Client: What is the starting design, and how does it sit? It is a 68-residue minibinder against an AraC family transcriptional regulator from Clostridium, possibly just one domain of it.

The target is: MLKACNLNKNKFYIKDIRIKKVLKLLKDREEISDTIIDDLAKSVFLSKSRLSHLFKEETNISLNSFIVITKIVKTYDYMLEGKNITDASIKAGFYSPSHFATTNKNMFGISANEIRKDIRVIEI

The starting binder is: MKKKELIKLFLRIPKNPEEAIEILKKLEKLEKKEKDEEIKELLRIVKIIIQVYADDLIEGWIEWQKKQ

Here is the predicted structure of the unmutated complex.
Amino acid sequence: MLKACNLNKNKFYIKDIRIKKVLKLLKDREEISDTIIDDLAKSVFLSKSRLSHLFKEETNISLNSFIVITKIVKTYDYMLEGKNITDASIKAGFYSPSHFATTNKNMFGISANEIRKDIRVIEI
Amino acid sequence: MKKKELIKLFLRIPKNPEEAIEILKKLEKLEKKEKDEEIKELLRIVKIIIQVYADDLIEGWIEWQKKQ
């Protein structure tokens, strides 16, 4: 039954098992720390440089950009769990709430407080 | 599309593999329609995130089957 629900028709599927592992590790970690690229590279037995090139080759996205977005998304996930912006941003791995605020504003063009008001209307 | 609407896509977690397929199809249409390369790149990132969630849902179902 669920085999028919395989989402990848080969065109958009991530094929490299090392990149699949990296993506899963990023999804499952509670905190995206400063050492994340080192940790990921070690987990798949690559140098940081080789991991970054492989990630870009496989996904067409820079590893750094993906990590930044992962931290932002985890911050919003923690806020949906009930944490305030300060606690959520620190738990996700930002150096400070102000670093989160700047990064978020650069990414989405509006403040996290404005986005938080809209989160309550997201139908999942 | 507007960047603020983009955040809703990043937070739309599929509940089952069928929903993930529906979301991925909509994201592909949005990406093809979008002219802004920065927004197109963000849509590609959303697609990858949704695929990871979908893989987890499918893996969880497979593990459940083994326990039956």
């Amino acid at each position: 039954m669920l085999k028919a629900c395989n989402l990848n028709k080969n065109k958009f599927y991530i094929k490299d098992i090392r990149i699949k592992k990296v993506l899963k590790l990023l999804k499952d970690r509670e905190e995206i720390s400063d050492t994340i690229i080192d940790d990921l590279a070690k987990s798949v037995f690559l140098s940081k440089s080789r991991l970054s090139h492989l990630f870009k080759e496989e996904t067409n996205i820079s590893l750094n950009s993906f990590i930044v977005i992962t931290k932002i998304v985890k911050t919003y996930d923690y806020m949906l769990e009930g944490k305030n912006i300060t606690d959520a941003s620190i738990k996700a791995g930002f150096y400070s709430p102000s670093h989160f605020a700047t990064t978020n504003k650069n990414m989405f063009g509006i403040s996290a407080n404005e986005i938080r008001k809209d989160i309550r209307v997201i139908e999942i | 599309m507007k960047k603020k609407e983009l955040i809703k896509l990043f937070l739309r977690i599929p509940k089952n593999p069928e929903e993930a397929i529906e979301i991925l199809k909509k994201l592909e249409k949005l990406e093809k329609k979008e002219k802004d390369e920065e927004i197109k790149e963000l849509l590609r990132i959303v697609k990858i995130i949704i695929q990871v969630y979908a893989d987890d849902l499918i893996e969880g179902w497979i593990e459940w089957q083994k326990k039956q």

Consultant: Mainly through its first and third helices. The first lays Ile7, Phe10 and Leu11 against a surface that includes target Val73, Tyr76, Phe108 and Ile122. The third sets Ile45, Ile48 and Ile49 around target Phe66, while its Asp56 pairs with target Lys24 and Lys27.

All structures and outcomes here are computed, not measured, with each effect coming from a comparison of predicted interfaces. Each variant is built on the reference, the best design up to that point.

Client: What does K15Y do? Binder Lys15 sits in a loop, with no lasting hold on the target.

Consultant: Predicted binding is weaker, so the starting design remains the reference. Tyrosine finds no steady partner either. Elsewhere, binder Ile48 trades target Thr59 and Ile61 for Ile14, but the contacts offer no clear explanation.

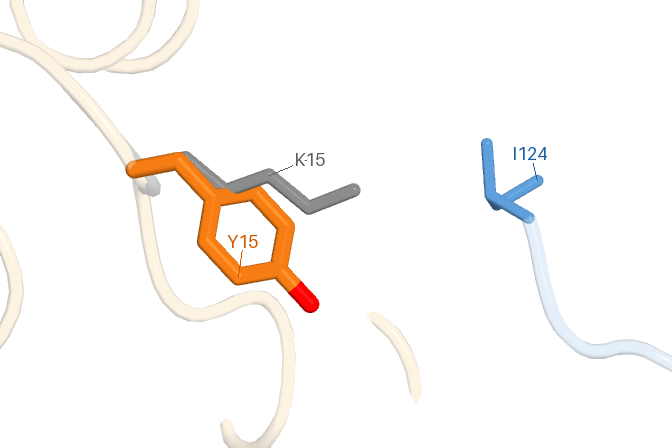
K15Y near target Ile124, with the old side chain in gray, the new one in orange and target residues in blue. The close-ups each come from a single predicted structure, whose polar contacts are dashed; only those that persist from model to model count as bonds in the text.

Client: And I45W? Binder Ile45, in the third helix, rests against target Ile61, Phe66 and Ile69.

Consultant: That change is predicted to diminish binding. Tryptophan keeps target Phe66 and Ile69, reaches Val73 and hydrogen-bonds to Thr70, but leaves Ile61. Binder Leu11's neighbour in the first helix, Ile7, also loses target Tyr76. The large ring may disturb the fit of both helices, so isoleucine stays.

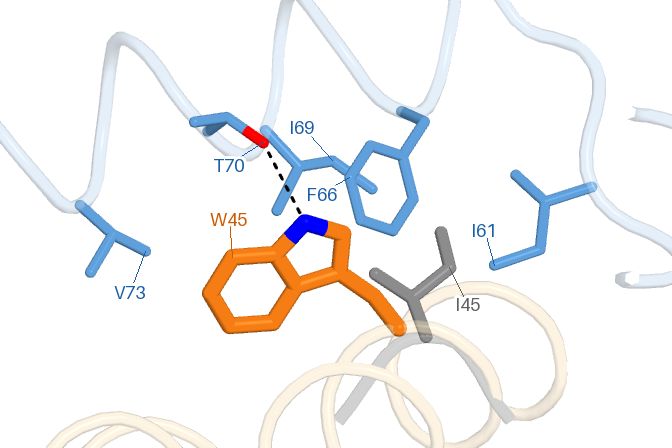
I45W among target Ile61, Phe66, Ile69, Thr70 and Val73.

Client: What about I7L, where binder Ile7 touches target Tyr76, Phe108 and Ile115?

Consultant: Predicted binding is stronger, and this variant becomes the reference. Leucine holds on to both aromatic rings and meets target Ile122 instead of Ile115. Binder Lys4 gains a salt bridge to target Glu114, and binder Asp55 a hydrogen bond to target Tyr13. Leucine is the same size as isoleucine but branches farther from the backbone, which probably seats the helix better.

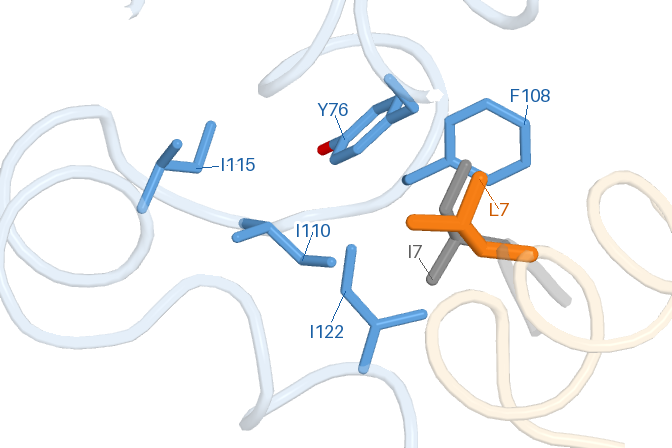
I7L with target Tyr76, Phe108, Ile110, Ile115 and Ile122.

Client: How does L11R fare? In the reference, binder Leu11 lies against target Val73, Tyr76 and Ile122.

Consultant: It is predicted to diminish binding, so leucine is kept. Arginine forms a salt bridge with target Asp118 and still touches Ile122, but gives up Val73 and Tyr76. An exposed charge pair probably cannot repay the loss of that nonpolar packing.

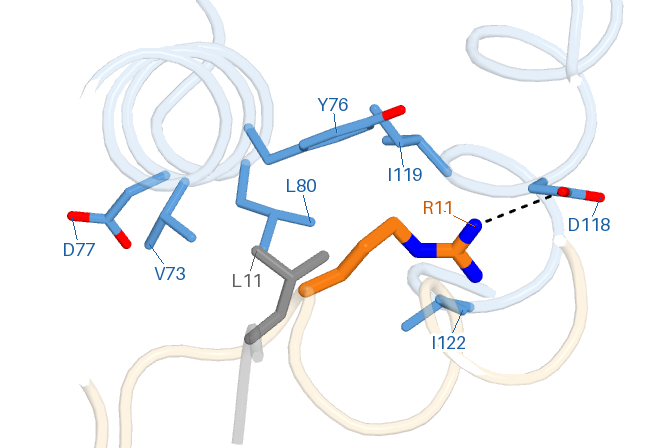
L11R beside target Val73, Tyr76, Asp118 and Ile122.

Client: Take K8F. Binder Lys8, in the first helix, touches target Ile122 and Glu123 and hydrogen-bonds to the latter's backbone.

Consultant: This variant has weaker predicted binding and is dropped. Phenylalanine lies against target Asp118 and Ile122, without the hydrogen bond. Binder Leu7 and Leu11 both lose target Ile122, suggesting that the ring interferes with its neighbours' packing.

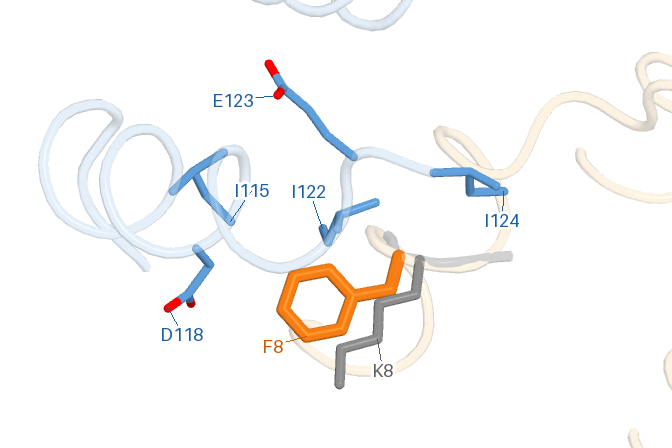
K8F with target Asp118, Ile122 and Glu123.

Client: What happens with R44Y? Binder Arg44, in the third helix, only grazes target Asn60 and Ile61.

Consultant: Binding is predicted to weaken, and arginine stays. Tyrosine settles against target Thr59 and Ile61 and hydrogen-bonds to the Thr59 backbone. However, the binder shifts, taking its Leu7 off target Ile122 and its Phe10 off target Ile69. The local gain seems to come at the first helix's expense.

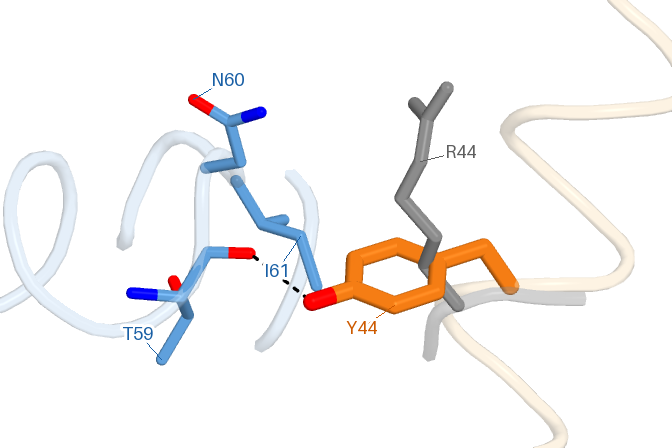
R44Y next to target Thr59, Asn60 and Ile61.

Client: And L42W, in the same helix? Binder Leu42 contacts target Ile69 and Met107.

Consultant: The prediction is for weaker binding, leaving the reference as it is. Tryptophan keeps target Met107 but loses Ile69. The broad, rigid ring probably cannot tuck in where leucine does.

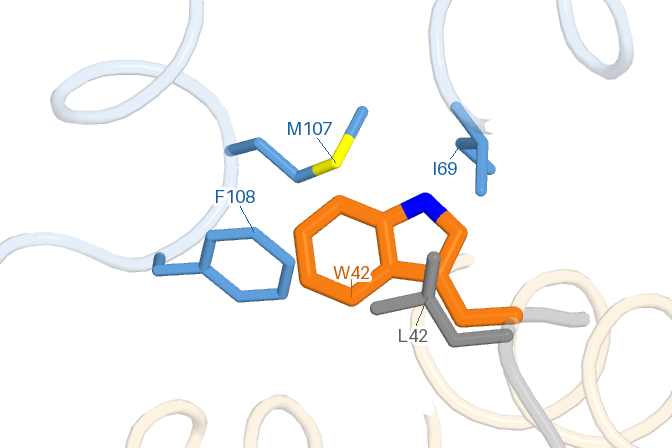
L42W with target Ile69, Met107 and Phe108.

Client: What of D56E? Binder Asp56 makes salt bridges with target Lys24 and Lys27, close to the like charge of target Asp28.

Consultant: Predicted binding is about the same, so the change is not carried forward. Glutamate keeps the salt bridges and is still near target Asp28. Either acid apparently reaches these flexible lysines.

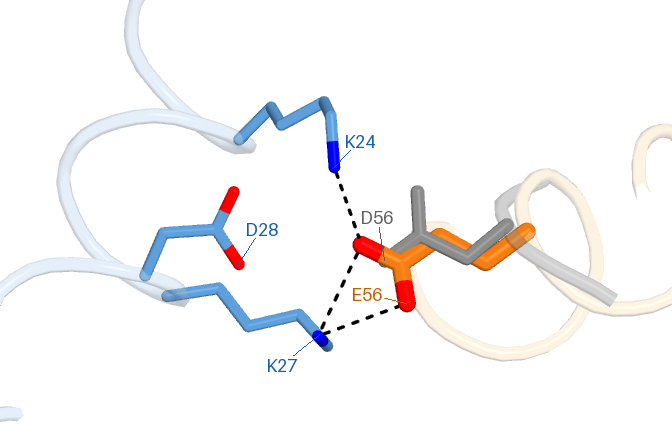
D56E facing target Lys24, Lys27 and Asp28.

Client: How about K8H, replacing the binder lysine that touches target Ile122 and bonds to the Glu123 backbone?

Consultant: Histidine is predicted to diminish binding, and lysine remains. The new ring hydrogen-bonds to target Asp118 and touches Ile122, but the binder moves and its Leu7 loses target Ile122. Phenylalanine cost that same contact, so a slender, flexible side chain likely suits this spot better than a ring, polar or not.

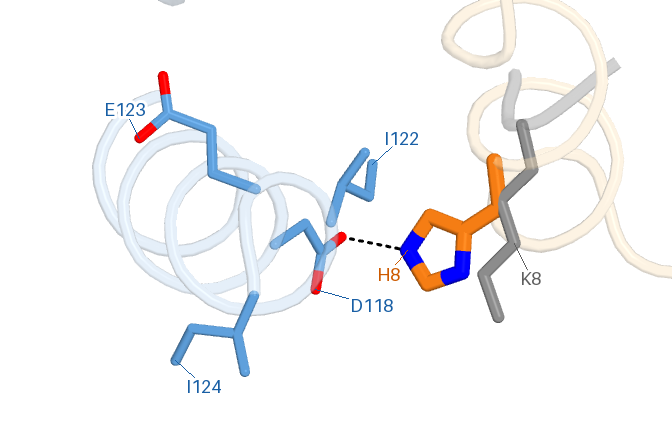
K8H beside target Asp118, Ile122 and Glu123.

Client: What does F10N do? Binder Phe10 sits against target Ile69, Val73 and Phe108.

Consultant: Predicted binding is weaker, so phenylalanine is retained. Asparagine loses those partners and merely brushes target Ile122. The binder repositions, and its Leu7 and Lys8 come away from target Ile122. A small polar amide is a poor filler for a hydrophobic site, and the ring probably anchors this helix.

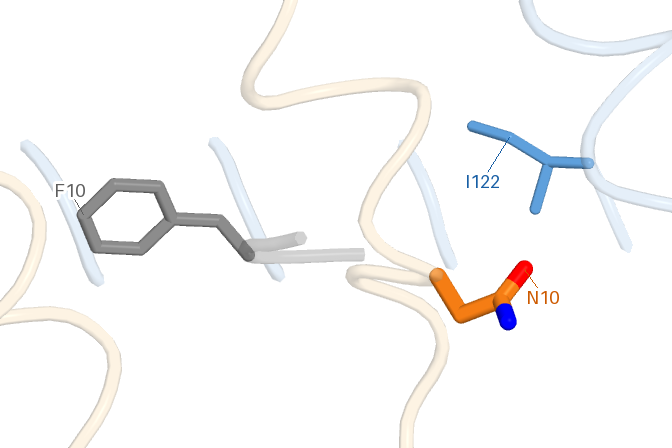
F10N near target Ile122, with the old binder superimposed on the new pose.

Client: And I58S? Binder Ile58, farther along the third helix, makes only glancing contact with target Ala4 and Leu7.

Consultant: It is predicted to diminish binding and is set aside. Serine has no consistent target contact, the binder shifts, and its Asp55 loses the hydrogen bond and packing with target Tyr13. Isoleucine may support this end of the helix more than its light contact suggests.

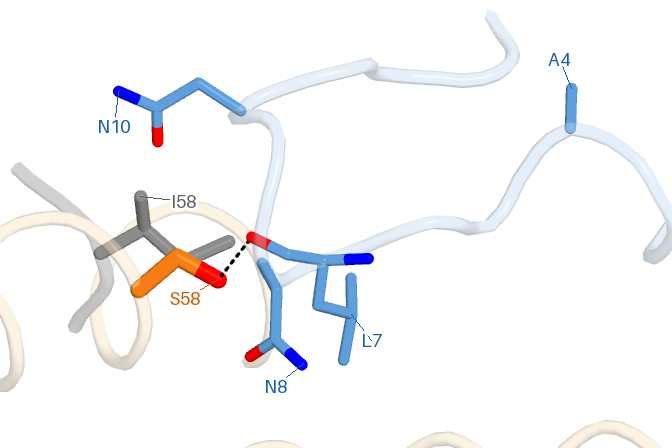
I58S with target Ala4, Leu7, Asn8 and Asn10.

Client: What about E18V, in the second helix? Binder Glu18 just skims target Met1.

Consultant: Here predicted binding is weaker, so glutamate stays. Valine makes no steady contact, and the binder sits differently: its Lys4 switches from target Glu114 to Asp118, and its Leu7 loses target Ile122. Valine is less comfortable in a helix than glutamate, which might contribute, but the local contacts do not explain the result.

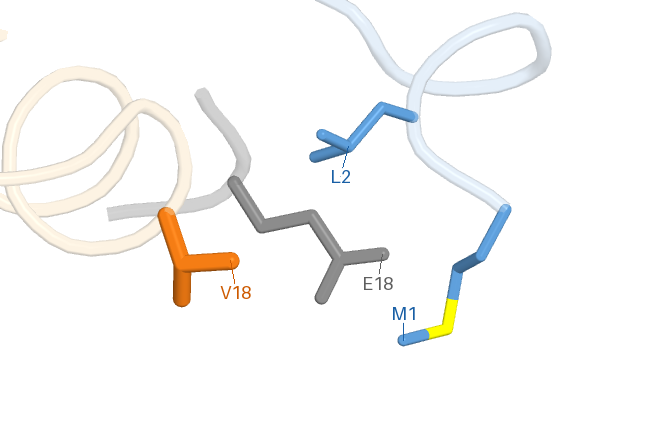
E18V near target Met1 and Leu2.

Client: How does I62V compare? Binder Ile62, in the third helix, has no regular partner on the target.

Consultant: Predicted binding is essentially unchanged, and the reference stands. Valine also stays clear of the target, so trimming one carbon here probably matters little to the interface.

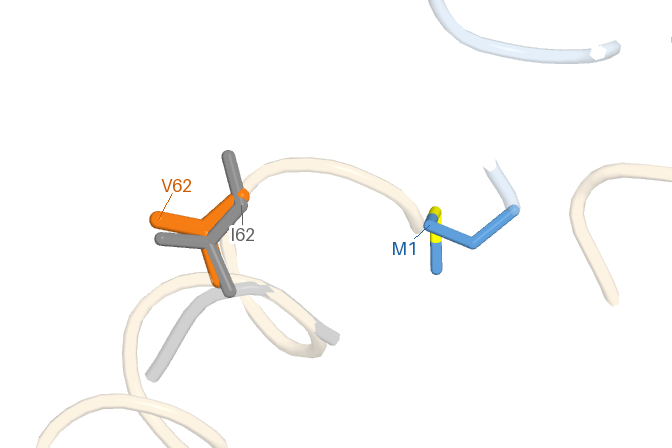
I62V with target Met1.

Client: What happens with L11Y, replacing the binder leucine that meets target Val73, Tyr76 and Ile122?

Consultant: Binding is predicted to be weaker, and leucine is kept. Tyrosine preserves that packing and adds hydrogen bonds to target Asp77 and the Val73 backbone, so the contacts alone don't account for it. Taken with arginine, it suggests that this site prefers a compact nonpolar side chain to a larger one bearing a polar group.

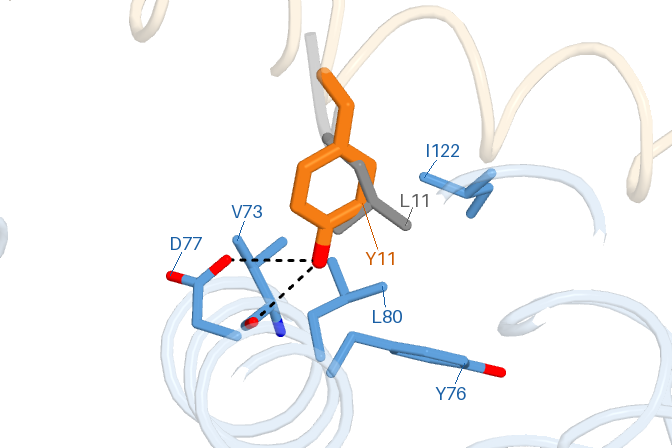
L11Y among target Val73, Tyr76, Asp77 and Ile122.

Client: And I49M? Binder Ile49, in the third helix, touches only target Phe66.

Consultant: This change is predicted to boost binding, and it joins I7L in the reference. Methionine keeps target Phe66 and extends to Ile69 and Thr70. Its long, unbranched side chain can probably bend along surface that isoleucine cannot reach, without crowding its neighbours.

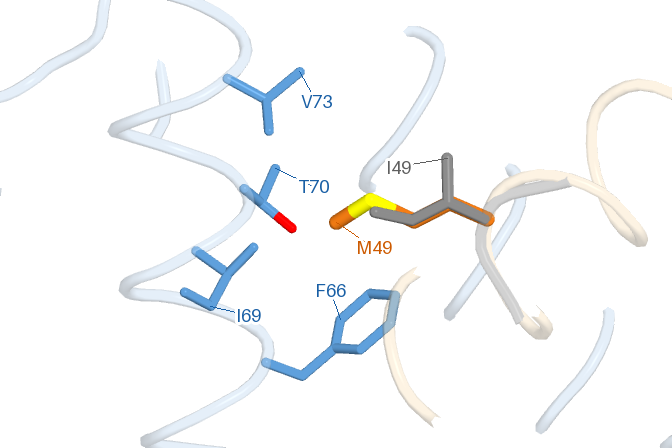
I49M with target Phe66, Ile69, Thr70 and Val73.

Client: What about I48V? Binder Ile48 nestles against target Leu23, Thr59, Ile61 and Phe66.

Consultant: There is no real difference in predicted binding, so isoleucine stays. Valine keeps target Leu23, Ile61 and Phe66 and exchanges Thr59 for Ile14. The site seems to accept either branched hydrophobic residue.

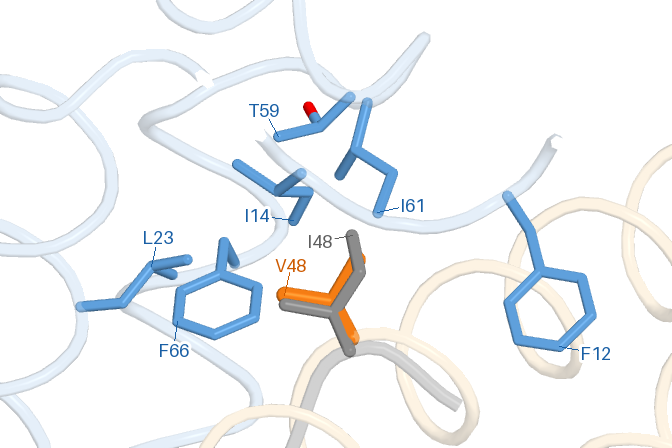
I48V among target Ile14, Leu23, Thr59, Ile61 and Phe66.

Client: Which design comes out best overall?

Consultant: The one carrying I7L and I49M. Its predicted binding is far stronger than the starting design's, and its interface is modelled with confidence.

Its sequence is: MKKKELLKLFLRIPKNPEEAIEILKKLEKLEKKEKDEEIKELLRIVKIMIQVYADDLIEGWIEWQKKQ

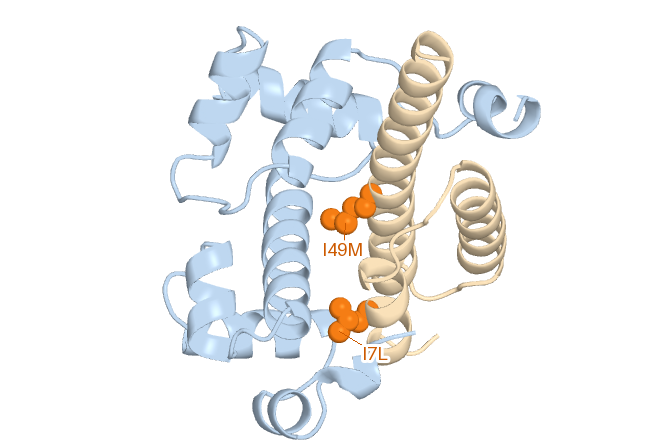
The whole final complex, with the target in pale blue, the binder in pale orange and the side chains that differ from the start as orange spheres.

Client: So what does this target want from a binder?

Consultant: The predictions favor well-fitted hydrophobic side chains on two helices. In the binder's first helix, that means leucine at 7 against target Tyr76, Phe108 and Ile122, phenylalanine at 10 against target Ile69, Val73 and Phe108, and leucine at 11 against target Val73, Tyr76 and Ile122. In the third, they favor leucine at 42, isoleucine at 45, isoleucine or valine at 48 and flexible methionine at 49, together covering the surface around target Ile61, Phe66 and Ile69.

At the edges, either acid at binder position 56 suits target Lys24 and Lys27, and lysine at binder position 8 does better than the rings tried there. Binder Lys15, Glu18, Arg44 and Ile58 also outdo their replacements in the predictions, despite little or no direct contact.

The things to avoid are bulky rings at binder positions 8, 11, 42, 44 and 45, and polar replacements at 10, 11 and 58. Several variants gain a hydrogen bond or salt bridge yet have weaker predicted binding, so the predictions favor preserving the nonpolar fit of both helices over adding a polar bond.